# A minibinder at the loops of an MmcQ/YjbR family protein

A loop tyrosine, with a tryptophan beside it and histidines and basic side chains around it, marked the site on the target, an MmcQ/YjbR family DNA-binding protein from Rhodococcus. Its ring offered a surface for nonpolar packing, while its hydroxyl and backbone could form hydrogen bonds.

Target sequence: MAHPVRFDDDDALLRRVRELALGFPGAAEKVSHGRPQFFTTKTFAVYGATVKGDHHSSRWARSLQFLPDPDEHDALVGDTRFFVPAYWGPAGWLGLDLTVAEPDWDEVRELIDMSYRRTATRRLVAELDARS

Starting minibinder, 67 residues: PETAREKLSKMSREEVRRLALENGKDPDEAAIGVARALGFSSAEEAQEVMMVLMDLFGEDELAAIFD

Predicted structure:
Amino acid sequence: MAHPVRFDDDDALLRRVRELALGFPGAAEKVSHGRPQFFTTKTFAVYGATVKGDHHSSRWARSLQFLPDPDEHDALVGDTRFFVPAYWGPAGWLGLDLTVAEPDWDEVRELIDMSYRRTATRRLVAELDARS
Amino acid sequence: PETAREKLSKMSREEVRRLALENGKDPDEAAIGVARALGFSSAEEAQEVMMVLMDLFGEDELAAIFD
């Protein structure tokens, strides 16, 4: 079944997230279930998120989904910019609503970095570490 | 060993629909419950089931299962 496209490829926030995500070793982009996903062997970031219980809502269409360290999960979701998305939430993923305030792109990069380190192979993470 | 995706692929669409309804009150609960019913216990395996449900039904039909 084809999924509806749930993003605008000309979205400036998407382009910024894409630039950051594709800078990570071995990163590629695909569209899955109507949203841009950034992956190596596993997905480490998704642009846009579905509201639990209301999949027609566009409330979080301009957001970053990422997998935090488990011990940071509760602290992050205590900040109102963060939310628990449908579908990915049970696996420990969070979303950051990029429209609440002007994004701190250093913060966004750090969130993507954390998720990348949780999902990529040790070889790719070692490559990332060698860049610094 | 057979993955969650492989086990689900051997079931008819209607069998998977029924299994989802039997194992949760919404798509997220159902993915966890279906994974458990098939013998899987990890969050990664439940996420794989969630992605299979999304592939099979899409968001509209998946929500309608639980109405």

All structures and binding outcomes described here were computed, and none was measured.

In the starting model, the binder's fourth helix laid Gln47, Met50, Met51 and Met54 across a surface formed by that tyrosine, Tyr87, and the target's Trp88, Ala91 and His33. The binder's Asp26, Asp28, Glu44, Asp55, Glu59 and Asp60 met basic and polar groups nearby. Each variant made one substitution in the running best, which at first was the starting design.

## Asp28 to Pro

The Asp28 to Pro change was predicted to hurt binding severely. From the binder's third helix, Asp28 had formed a salt bridge with target Lys52, hydrogen-bonded to the backbone of Tyr87 and rested against Pro90. The variant could not be placed reliably on the target. Proline has neither a charge nor a polar side chain, so loss of this anchor was a likely cause.

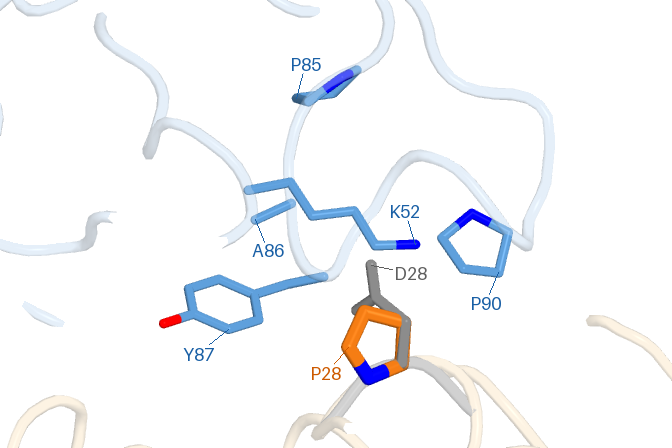
Asp28 to Pro laid onto the earlier pose, with the old side chain gray, the new one orange, and target residues including Lys52, Tyr87 and Pro90 blue. In every panel, a dashed line is a polar contact in that particular model; the text follows the consensus of the predictions, so the two can differ.

## Gln47 to Arg

With Gln47 changed to Arg, the binder's modelled hold on the target loosened greatly. Arginine still lay against target Trp88 and Ala91, as glutamine had, but binder Glu59 lost its hydrogen bond to target Thr50. A longer, positive side chain on the fourth helix may have shifted the binder on this rather basic site.

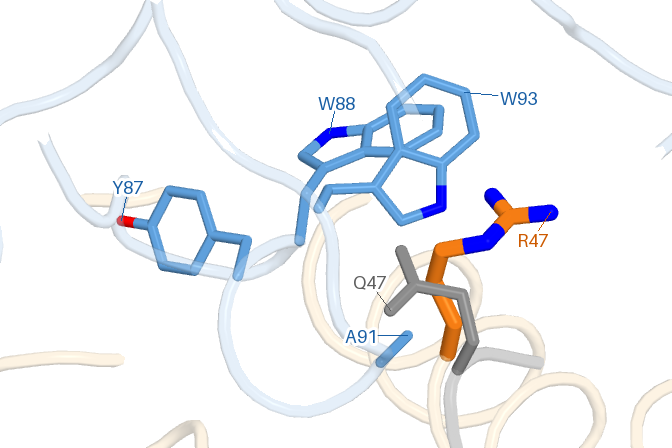
Gln47 to Arg beside target Tyr87, Trp88, Ala91 and Trp93.

## Gln47 to Ile

The Gln47 to Ile variant was predicted to bind the target far worse. Isoleucine kept the packing against target Trp88 and Ala91 and also reached Trp93, yet the bond between binder Glu59 and target Thr50 again disappeared. The added nonpolar contact apparently could not compensate for replacing a flexible, polar side chain with one branched near the backbone.

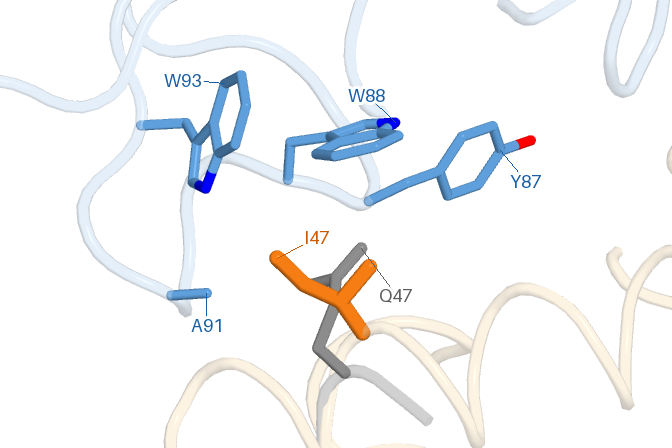
Gln47 to Ile with target Tyr87, Trp88, Ala91 and Trp93.

## Met54 to Val

With Val in place of Met54, computed binding was much weaker than for the running best. Methionine had stretched from the fourth helix to target His33 and Tyr87, whereas the shorter valine reached only Tyr87. Elsewhere, binder Ile32 met target Pro90, binder Met51 met Tyr87 and binder Asp55 bonded to target His3, while binder Glu59 released target Thr50. The result suggested that position 54 needed enough length to span the histidine and tyrosine rings.

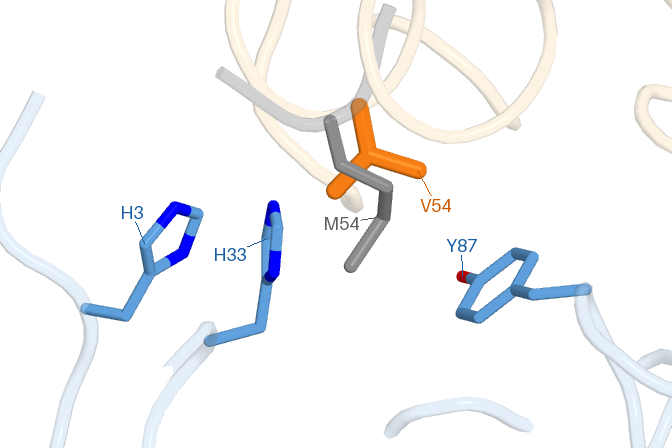
Met54 to Val near target His3, His33 and Tyr87.

## Asp55 to Glu

Following the Asp55 to Glu substitution, the target was expected to be bound far worse than by the running best. Aspartate, on the fourth helix, had hydrogen-bonded to target His33. Glutamate only grazed that ring, and a new contact between binder Ile32 and target Pro90 did not make up the difference. Since the charge was unchanged, the extra methylene probably carried the carboxylate out of bonding position.

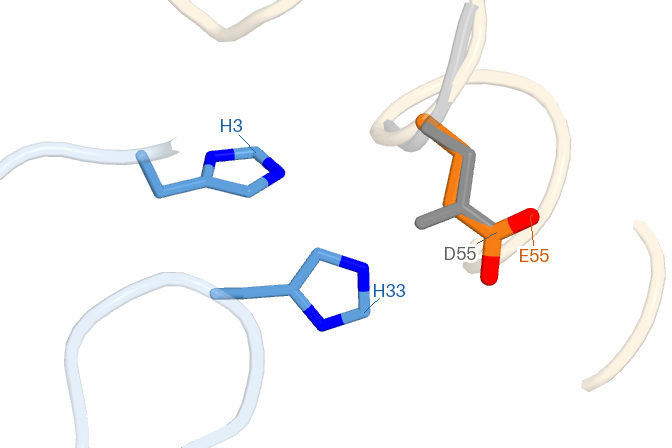
Asp55 to Glu beside target His3 and His33.

## Glu44 to Ile

The Glu44 to Ile change hurt predicted binding. Glutamate on the fourth helix had formed a salt bridge with target Lys42, and isoleucine found no lasting partner. A hydrocarbon side chain cannot complement a lysine's charge, so the missing ion pair was the simplest explanation.

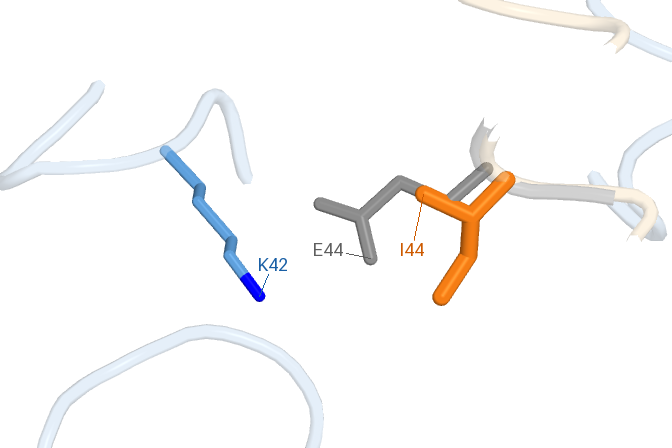
Glu44 to Ile with target Lys42.

## Asp55 to Val

With Asp55 changed to Val, the binder's predicted hold loosened sharply. No dependable bound arrangement emerged, leaving valine's contacts unknown. Its side chain could not have replaced aspartate's hydrogen bond to target His33, and its modest helix propensity may have added to the cost.

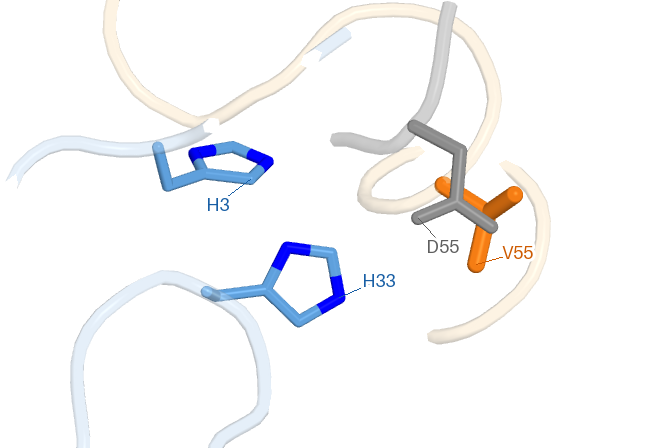
Asp55 to Val near target His3 and His33.

## Gln47 to Met

The Gln47 to Met variant bound the target worse in the prediction, though the loss was smaller than with arginine or isoleucine. Methionine, similarly slender and flexible, preserved glutamine's contacts with target Trp88 and Ala91. The contacts therefore did not explain the decline, although a preference for a polar tip was possible.

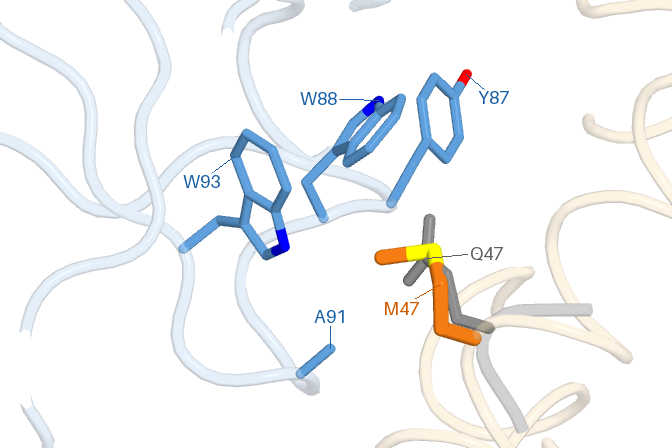
Gln47 to Met beside target Tyr87, Trp88, Ala91 and Trp93.

## Asp55 to Leu

With Leu in place of Asp55, modelled binding was far weaker than for the running best, and the binder's position became uncertain. Leucine branches at the same carbon as aspartate and suits a helix well, but its side chain cannot hydrogen-bond to target His33. This pointed to the missing polar group more than to helix stability.

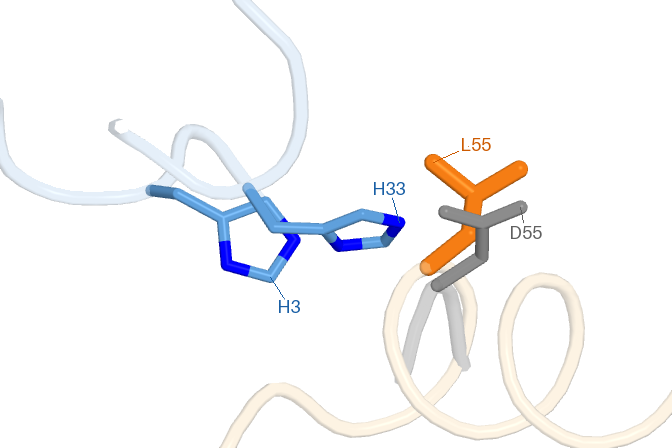
Asp55 to Leu with target His3 and His33.

## Glu59 to Leu

Following the Glu59 to Leu substitution, the target was expected to be bound much worse than by the running best. From the fifth helix, glutamate had paired with target Arg6, hydrogen-bonded to Thr50 and Tyr87, and lain against His55 and Tyr87. Leucine merely leaned on Arg6 and Tyr87.

Binder Asp60 took up a salt bridge with target Arg6 but lost its bond to His56. Binder Pro27 and Ala63 gained contact with target Tyr87 and His55 respectively, while binder Met51 left target His33. These adjustments apparently could not replace the polar network around the glutamate.

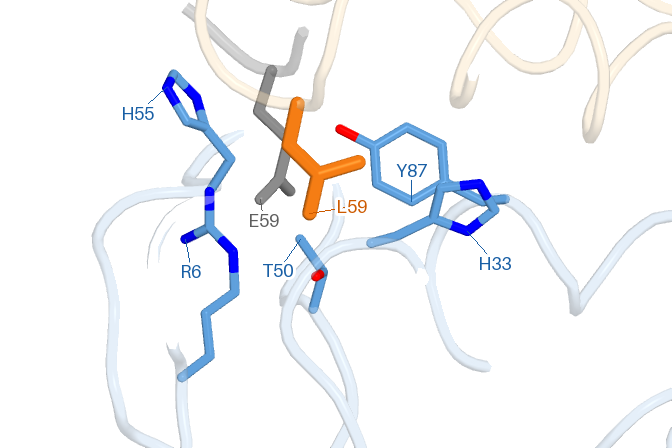
Glu59 to Leu among target Arg6, His33, Thr50, His55 and Tyr87.

## Gln47 to Glu

The Gln47 to Glu change was about neutral for predicted binding. Glutamate retained the packing against target Trp88 and Ala91 and added a hydrogen bond to Trp93, while binder Ile32 met target Pro90. Its close likeness to glutamine in shape and polarity probably explained the tolerance. The added contacts brought no clear advantage, and Gln47 was retained.

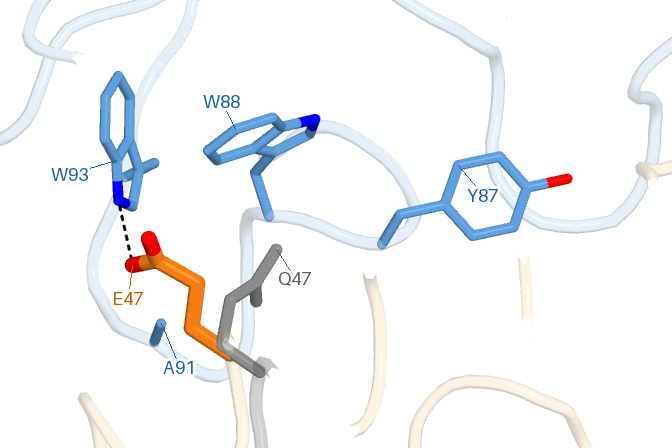
Gln47 to Glu near target Tyr87, Trp88, Ala91 and Trp93.

## Ala63 to Met

With Ala63 changed to Met, the binder's computed hold loosened. Alanine on the fifth helix had only brushed target His55, whereas methionine settled against it. That closer contact did not account for the loss. One possibility was that extra bulk was unwelcome at a histidine already engaged by binder Glu59 and Asp60.

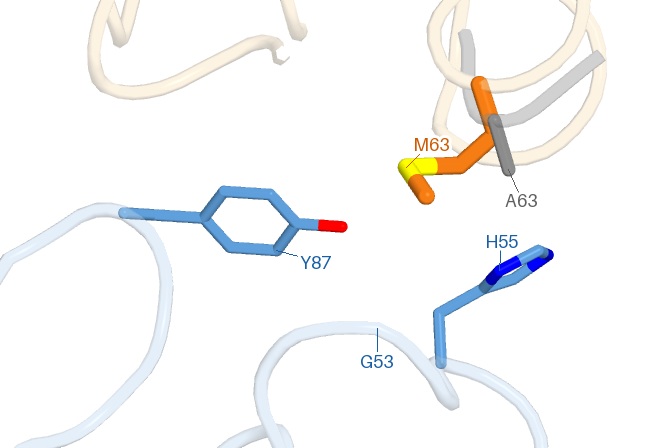
Ala63 to Met beside target Gly53, His55 and Tyr87.

## Met50 to Phe

The Met50 to Phe variant was predicted to bind the target far worse. Methionine on the fourth helix had rested against target Tyr87, but phenylalanine gave no trustworthy model of the complex. Although aromatic rings can pack well together, a broad, rigid ring may not have fitted the space occupied by a flexible chain.

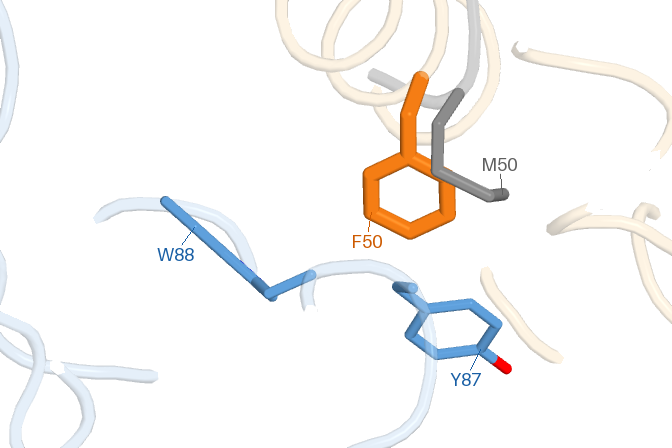
Met50 to Phe with target Tyr87 and Trp88.

## Glu44 to Tyr

With Tyr in place of Glu44, predicted binding was weaker than for the running best. Tyrosine lay against target Lys42, but the salt bridge was gone. Taken with the isoleucine variant, this suggested that the position's value came from its negative charge, for which simple contact with the lysine was no substitute.

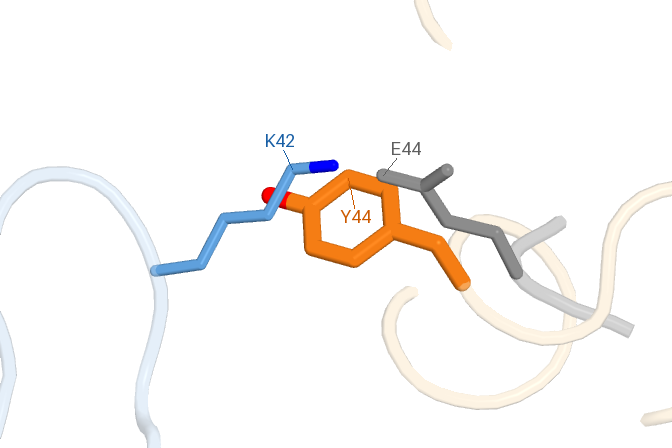
Glu44 to Tyr beside target Lys42.

## Asp26 to Leu

Following the Asp26 to Leu substitution, the target was expected to be bound far worse than by the running best. Asp26, in a binder loop, had joined Asp28 in pairing with target Lys52, whereas leucine made no persistent contact. Loss of that charge pairing was a plausible cause, perhaps compounded by a change in the loop leading into the third helix.

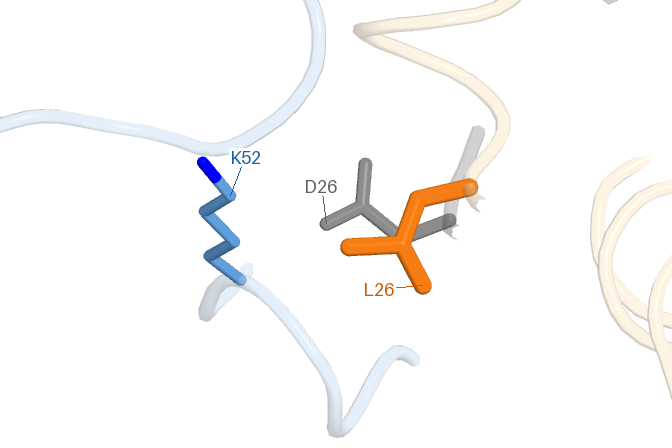
Asp26 to Leu with target Lys52.

## Phe57 to Val

The Phe57 to Val change hurt modelled binding. In the loop after the fourth helix, either side chain only skimmed target Met1. The backbone of binder Met54 gained a hydrogen bond to target His3, and that of binder Asp55 to the Met1 backbone. Binder Ala63 met target His55, while binder Asp60 lost its bond to His56. These mixed changes gave no clear explanation, though phenylalanine may have supported the binder's own fold. The starting design remained the running best.

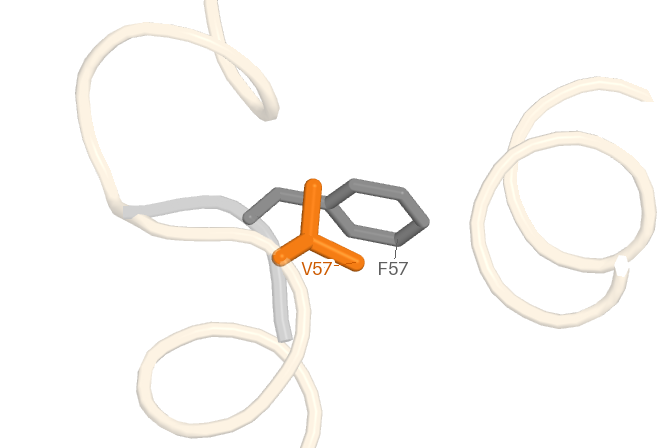
Phe57 to Val, with no target residue close enough to be drawn.

## Met54 to Leu

With Met54 changed to Leu, the binder's predicted hold tightened, and this variant became the running best. Leucine lay against target His33 and Tyr87 just as methionine had, so its partners alone did not explain the gain. Unlike valine, it was long enough to span the rings, and with fewer rotatable bonds than methionine it may have given up less freedom in doing so.

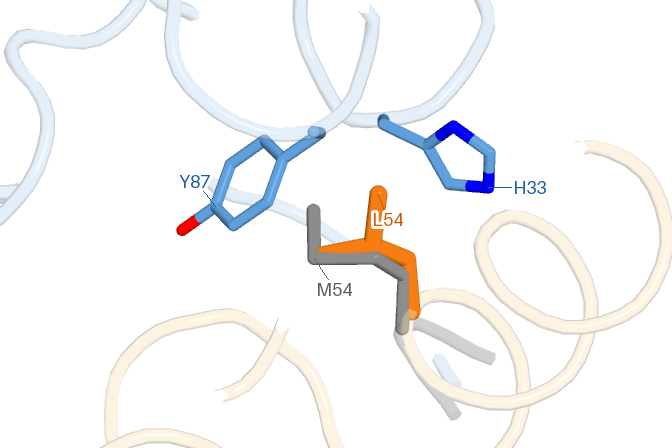
Met54 to Leu beside target His33 and Tyr87.

## Gly58 to Pro

The Gly58 to Pro variant was predicted to bind the target better than the Leu54 design from which it was made. Glycine, in the loop before the fifth helix, had made only glancing contact with target Met1 and His3. Proline rested against Met1, while binder Leu54 gained packing and a backbone hydrogen bond with target His3, and binder Pro27 met target Tyr87. The proline ring probably supplied nonpolar surface while steadying the loop. The new running best carried both Leu54 and Pro58.

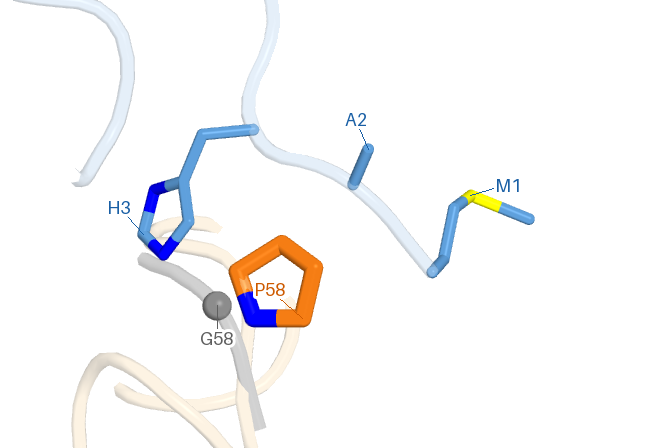
Gly58 to Pro near target Met1, Ala2 and His3.

## Asp55 to Leu, revisited

With Leu in place of Asp55, now alongside Leu54 and Pro58, computed binding was far weaker than for the running best. Once more the binder could not be positioned with confidence. The favorable substitutions nearby had apparently not made the hydrogen bond to target His33 dispensable, and Asp55 was kept.

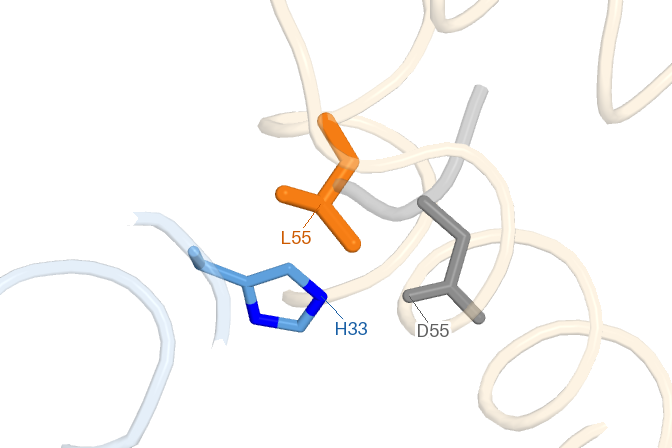
Asp55 to Leu laid onto the earlier design's pose, with target His33.

## The final design and what the site favored

The best design combined Met54 to Leu with Gly58 to Pro and was predicted to bind far better than the starting design.

Final sequence: PETAREKLSKMSREEVRRLALENGKDPDEAAIGVARALGFSSAEEAQEVMMVLLDLFPEDELAAIFD

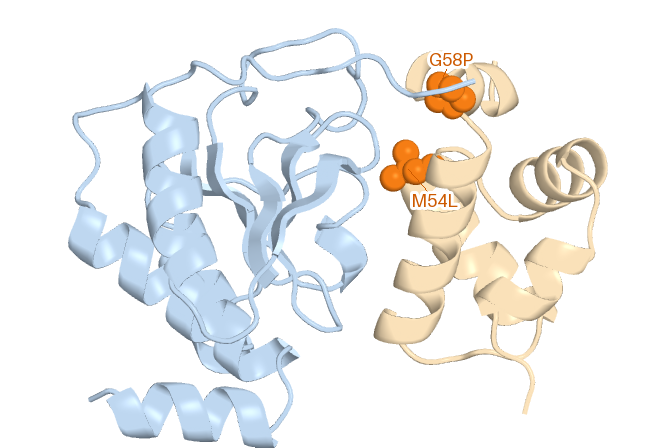
The whole final complex, with the target pale blue, the binder pale orange, and the substituted Leu54 and Pro58 side chains as orange spheres.

The predictions favored a closely fitted central patch on the binder's fourth helix. Leucine served best at position 54, spanning target His33 and Tyr87, and methionine was preferred to phenylalanine at position 50. Binder Met51 lay against target His33 and Trp88 but was never varied. Position 47, against target Trp88 and Ala91, favored the size and polar tip of glutamine or glutamate. In the loop after the helix, proline was preferred to glycine at position 58, beside target Met1.

Around this patch, the predictions favored acidic binder side chains: Asp28 for target Lys52, Glu44 for Lys42, Glu59 for Arg6, Thr50 and Tyr87, and specifically aspartate at position 55 for His33. Binder Asp26 was also preferred to leucine, although its salt bridge was not among the final model's contacts. Binder Asp60, which bonded to target His55 and His56, went untested.

The models argued against trading the tested carboxylates for nonpolar or aromatic groups, lengthening the acid at position 55, shortening the side chain to valine at 54 or 57, adding bulk at 50 or 63, and placing a positive or nonpolar residue at 47. Predicted binding improved when packing was refined and the polar network around target His33 and Tyr87 stayed intact.